Antibody side chains at the surface of a Tenacibaculum maritimum porin

An aspartate on a short helix stood out in this site, with five side chains of the starting antibody gathered around it. The target was a porin family protein from Tenacibaculum maritimum, and the binder was an antibody Fv. Nothing was tested at the bench: all structures and effects on binding were computed.

Target sequence: MKKTIFTLAILFTSLMNAQDLRFGAKGGLNLADISAEISSSSRSISIDTDGKTSFYIGGFVEFSTKIDRLLVEAGLYYFGNGTKSTSTLVGGDFNGTLSIDQLNLPVLAKYEIIENLYVKGGMYLGYILGAETKDKRGVTTDAKDNFGNFDLGMSIGAEYNLENGLFIDAGYMLGLLNIADEENVTIKNRSLLLGIGYKF

Starting design: VH: QVQLVQSGAEVKKPGASVKVSCKASGYTFTLSQIHWVRQAPGQGLEWIGKIVYKSGKTHFNQKFEDRATLTVDRSTSTVYMELSSLRSEDTAVYYCAKAFFQYIVYWGQGTTVTVSS VL: DIQMTQSPSSLSASVGDRVTITCRTSGNVKGVLAWYQQKPGKAPKLLIYNADLLKDAVPSRFSGSGSGTDYTLTISSLQPEDFATYYCQHYKTYPFTFGGGTKVEIK

Numbering runs sequentially along each chain. Binder residues are marked heavy or light, and unmarked residues belong to the target. The aspartate, D145, met heavy K50, V52, K57 and H59 and light Y94. Each variant was compared with the working design, the best found up to that point.

1. Heavy S32M lengthened a serine lying against E182, and light L53V shortened a leucine resting on D135. The variant was predicted to bind much more weakly and was dropped. No reliable pose emerged. Methionine may have crowded the glutamate, but either change could have been responsible.

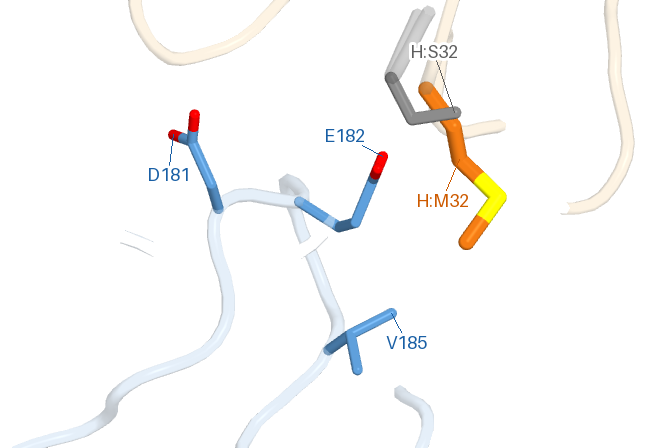
Heavy S32M near D181, E182 and V185, with the old side chain gray, the new one orange and target residues blue. In every panel, a dashed line is a polar contact in that particular model; the text goes by what most predictions agree on, which may be fewer bonds.

2. Heavy T30Y replaced a threonine that hydrogen-bonded to E182 and touched E183, while heavy V52K replaced a valine against D145. Predicted binding was greatly reduced, and the complex could not be placed with confidence. Lysine would seem to suit an aspartate, but three basic or polar heavy-chain side chains already served D145, perhaps leaving little room.

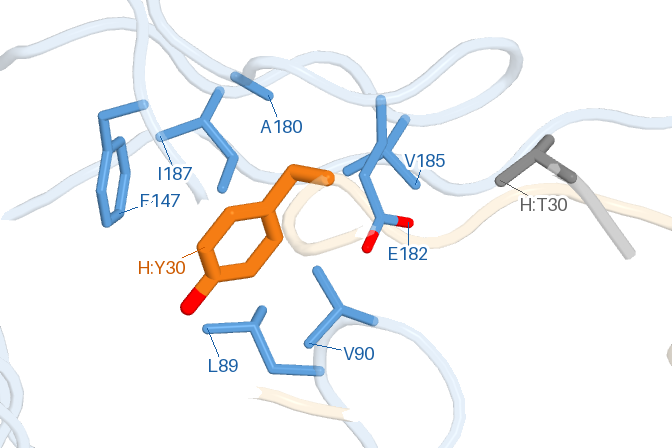
Heavy T30Y in an overlay with L89, V90, F147, E182 and I187.

3. Heavy F100Y added a hydroxyl to a ring packed against L89, V90, G92 and F94. It came with light K92Y, at a position without steady target contact. The pair was expected to be a far weaker binder. With the pose uncertain, no contact explained the loss.

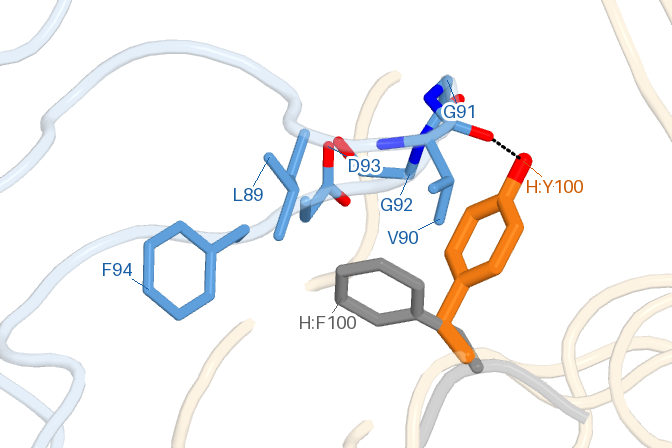
Heavy F100Y beside the loop from L89 to F94.

4. Heavy Y106F removed the hydroxyl from a tyrosine that grazed G91, and light L53K put a positive charge where leucine met D135. Predicted binding was essentially unchanged, so the starting design stayed. Heavy F106 had no steady contact, and heavy F100 lost L89 and G92. Light K53 only brushed D135: opposite charges nearby did not guarantee a salt bridge.

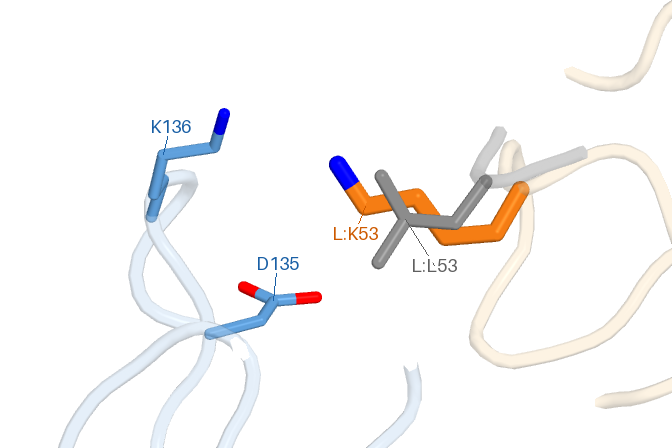
Light L53K beside D135 and K136.

5. Heavy F29Y and light G31I altered residues that lightly touched N184 and V139, respectively. A large fall in predicted binding followed, with no dependable pose. Glycine permits tight approaches and backbone angles that isoleucine does not, which may have mattered.

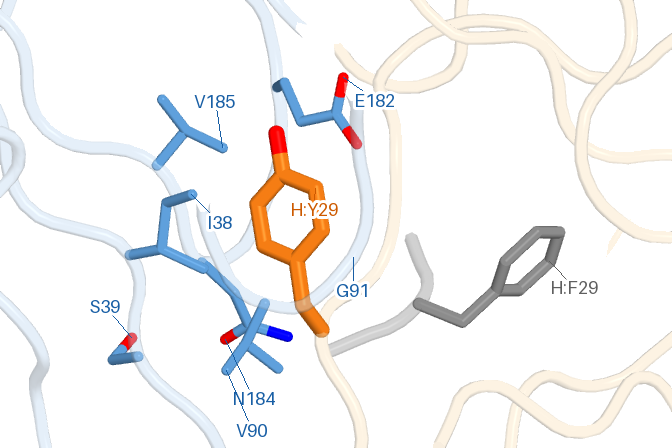
Heavy F29Y near I38, V90, N184 and V185.

6. Heavy Y27F took the hydroxyl from a ring lying on S40, and light L53F put a ring in place of the leucine on D135. This variant was predicted to bind far more weakly. Its placement was unresolved, so the cause remained unclear, although phenylalanine offers a carboxylate no strong polar partner.

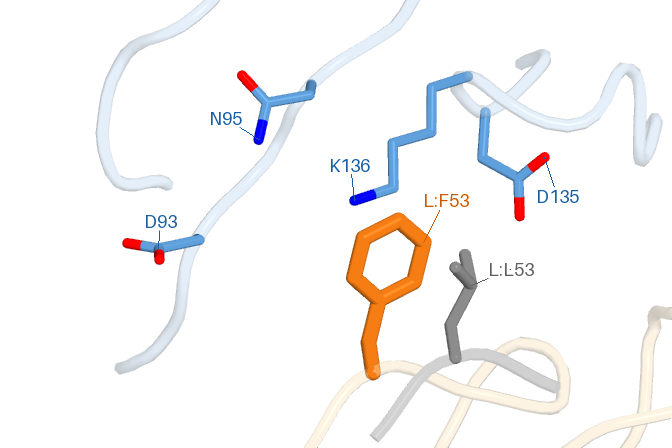
Light L53F near D93, N95, D135 and K136.

7. Heavy K50E reversed the charge of a lysine salt-bridged to D145, and light Y91D replaced a ring packed on T141. Predicted binding was sharply reduced, and no trustworthy complex was obtained. Adding two carboxylates against an acidic surface, at the expense of a salt bridge and a packing contact, plausibly caused repulsion.

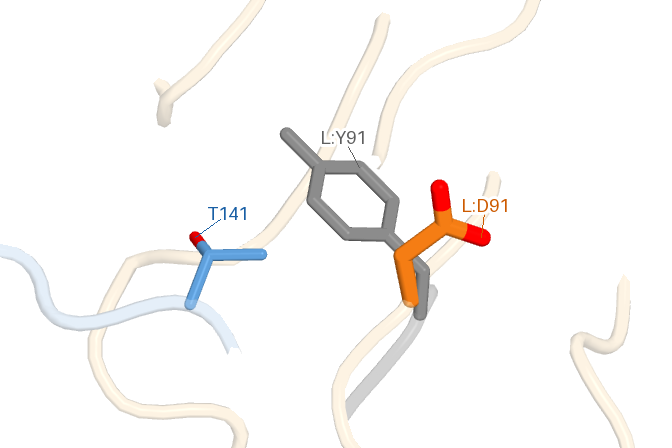
Light Y91D in an overlay with T141.

8. Light G31Y enlarged the glycine that skimmed V139. Light N50A removed an amide that hydrogen-bonded to D135 and lay against V139. The result was expected to be a much weaker binder and had no well-defined pose. Crowding, the missing amide or both could have been the cause.

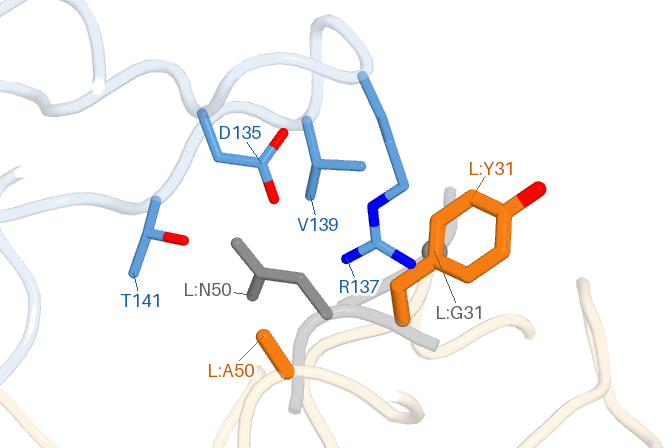
Light N50A and light G31Y with D135, R137, V139 and T141.

9. Heavy F100Y again altered the ring on L89, V90, G92 and F94, now alongside light V32N, where valine made only glancing contact with V139, T140 and T141. The variant was predicted to bind more tightly and became the working design. Heavy Y100 hydrogen-bonded to the G91 backbone and packed on G91 and G92. Light N32 hydrogen-bonded to the T140 backbone and to T141, which it also packed against, while heavy Q102 lost its bond to the D142 backbone. Both new side chains probably satisfied exposed polar groups. The contrast with variant 3 showed that heavy F100Y could not be judged apart from its companion change.

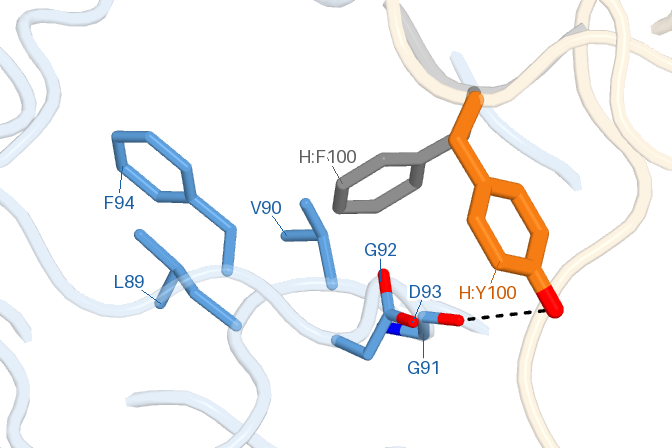
Heavy F100Y with L89, V90, G91, G92, D93 and F94.

10. Heavy L31N changed a residue whose backbone bonded to that of E183, and light L53Y replaced the leucine on D135. Predicted binding was reduced by a wide margin. The pose was too uncertain to reveal why, though a ring at light position 53 had again accompanied a loss.

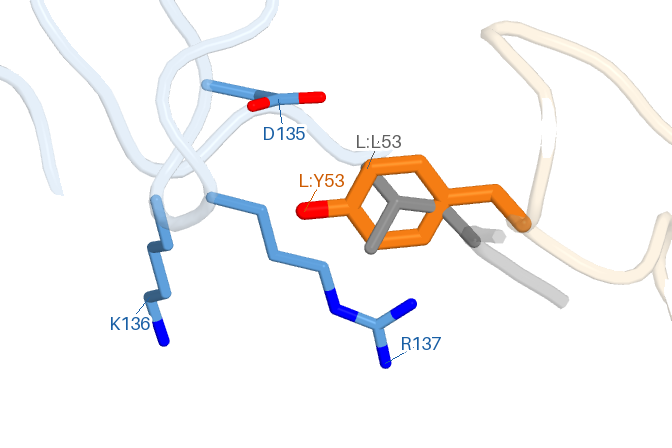
Light L53Y beside D135, K136 and R137.

11. Light G31T added a branched side chain near V139, while light N32G removed the amide bonded to T140 and T141. The pair was predicted to bind much more weakly, without a credible pose. Losing those hydrogen bonds was a likely cost. All three replacements of light G31 had also fared badly, though none was tested alone.

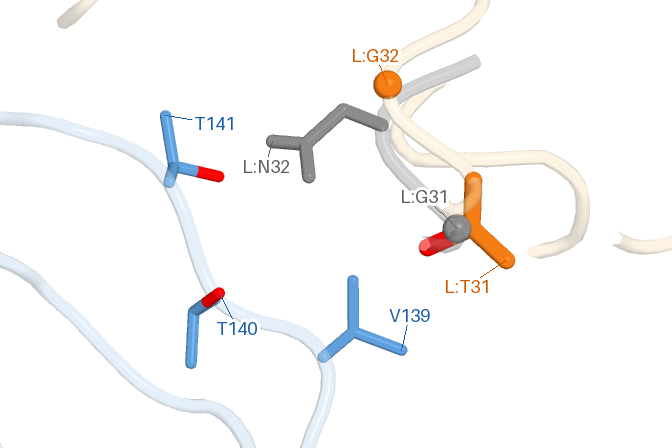
Light N32G and light G31T along V139, T140 and T141.

12. Heavy T30F replaced a threonine that now rested on V185, and heavy K57R exchanged a lysine salt-bridged to D145. Predicted binding was improved, and both changes were carried forward. Heavy F30 packed against F94, L98, N146 and I187, and its backbone bonded to E182. Neighbouring heavy F29 gained A36, E37 and I47. Heavy R57 only grazed D145, heavy K54 lost its bond to the A180 backbone, and heavy Y100 stopped packing on G91. Burial of nonpolar surface probably outweighed these losses. Tyrosine at heavy position 30 had fared differently in variant 2, perhaps because of its hydroxyl, its companion change or the earlier background.

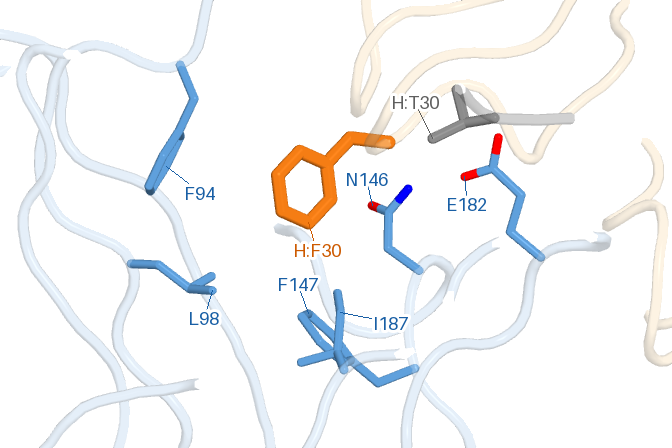
Heavy T30F in an overlay with F94, L98, N146, F147, E182 and I187.

13. Heavy L31N and light L53Y were applied to the updated working design, where heavy L31 bonded to E182 through its backbone and light L53 lay on D135 and R137. The variant was expected to be a far weaker binder. Heavy N31 kept the backbone bond, but light Y53 touched only R137. Heavy S32 and Y106 lost hydrogen bonds to N146 and the G91 backbone, and heavy F29 traded E37 for V90. Heavy F30 gained F147, and heavy K54 regained A180. The ring may have fitted poorly beside D135, but these mixed shifts hardly explained so large a drop.

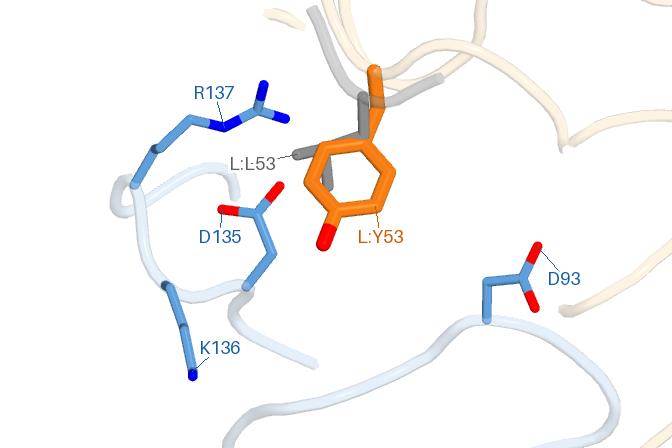
Light L53Y with D93, D135, K136 and R137.

14. Heavy Y53P replaced a ring packed on E183, and light D52A removed a salt bridge to R137. This variant was predicted to bind more tightly and became the working design. Heavy P53 made no steady contact, while light A52 still packed on R137. Framework residue heavy R74 reached E183 and heavy K54 bonded to the A180 backbone, although heavy S32 and Y106 lost their bonds to N146 and G91. Proline may have reshaped the loop and opened a path for arginine, but the contacts did not settle which change helped.

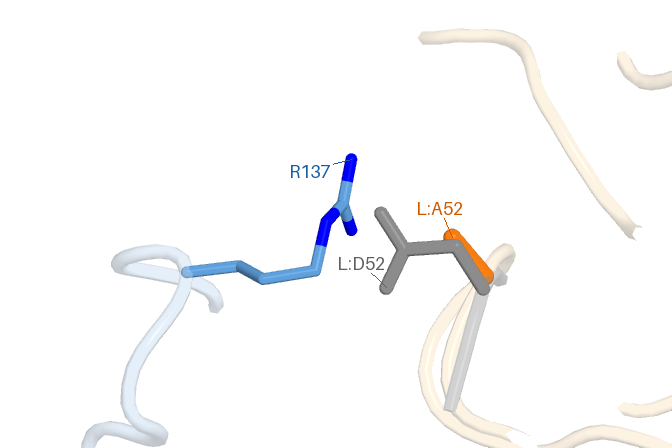
Light D52A beside R137.

15. Heavy H59Y replaced a histidine hydrogen-bonded to D145, and light N32Q lengthened the amide bonded to T140 and T141. Predicted binding was greatly reduced, and the working design stood. Heavy Y59 still bonded to D145 and also packed on it. Light Q32 held T140 but lost T141, and heavy F30 lost N146. The extra methylene probably made the amide too long to engage both threonines, though the tyrosine could have contributed.

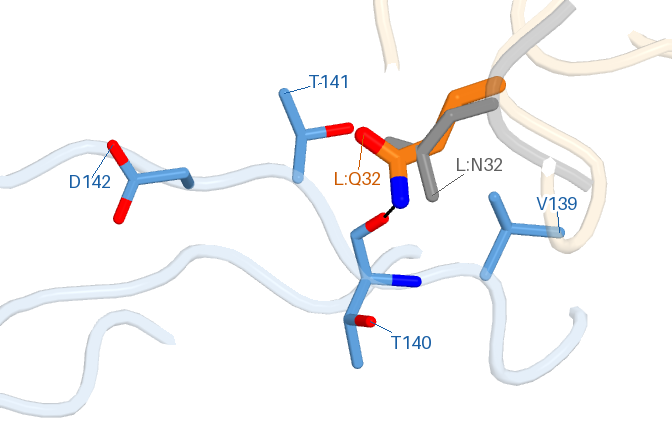
Light N32Q along V139, T140, T141 and D142.

The best design was variant 14, carrying heavy T30F, Y53P, K57R and F100Y with light V32N and D52A. It was predicted to bind far more tightly than the starting design, with a confidently modelled interface.

Final design: VH: QVQLVQSGAEVKKPGASVKVSCKASGYTFFLSQIHWVRQAPGQGLEWIGKIVPKSGRTHFNQKFEDRATLTVDRSTSTVYMELSSLRSEDTAVYYCAKAYFQYIVYWGQGTTVTVSS VL: DIQMTQSPSSLSASVGDRVTITCRTSGNVKGNLAWYQQKPGKAPKLLIYNAALLKDAVPSRFSGSGSGTDYTLTISSLQPEDFATYYCQHYKTYPFTFGGGTKVEIK

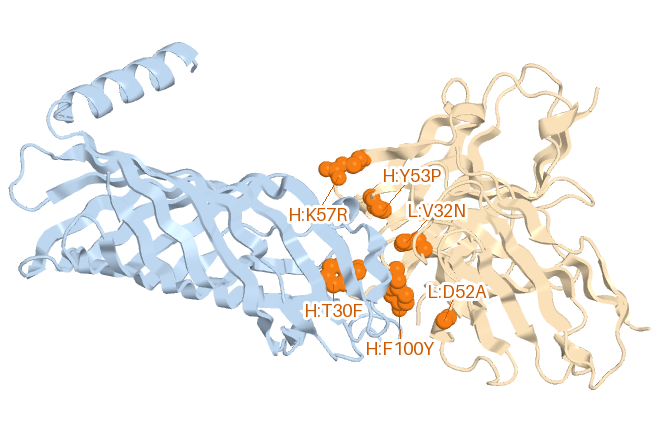
The final complex, with the target pale blue, the binder pale orange and side chains differing from the start as orange spheres.

The predictions favored nonpolar rings on the target's hydrophobic residues. In the final model, heavy F29 covered a patch including I38, I47 and V185, heavy F30 lay on V90, F147 and I187, and heavy F101 met F94, T133 and A143. Heavy Y100 rested on G91.

They also favored positive charges and hydrogen-bond donors facing the acidic residues. Heavy K50 and R57 formed salt bridges with D145, supported by heavy H59 and light Y94. Heavy K54 and S55 engaged the A180 to E182 loop, and heavy R74 paired with E183. Along the D135 to T141 stretch, the preferred residues were short amides at light positions 32 and 50, with light Y91 against T141. The salt bridge to R137 appeared dispensable.

The predictions disfavored acids at heavy 50 and light 91, side chains at light 31, rings or valine at light 53, and removing or lengthening the amide at light 32. Because every variant carried two changes, each of these preferences remained an inference from pairs.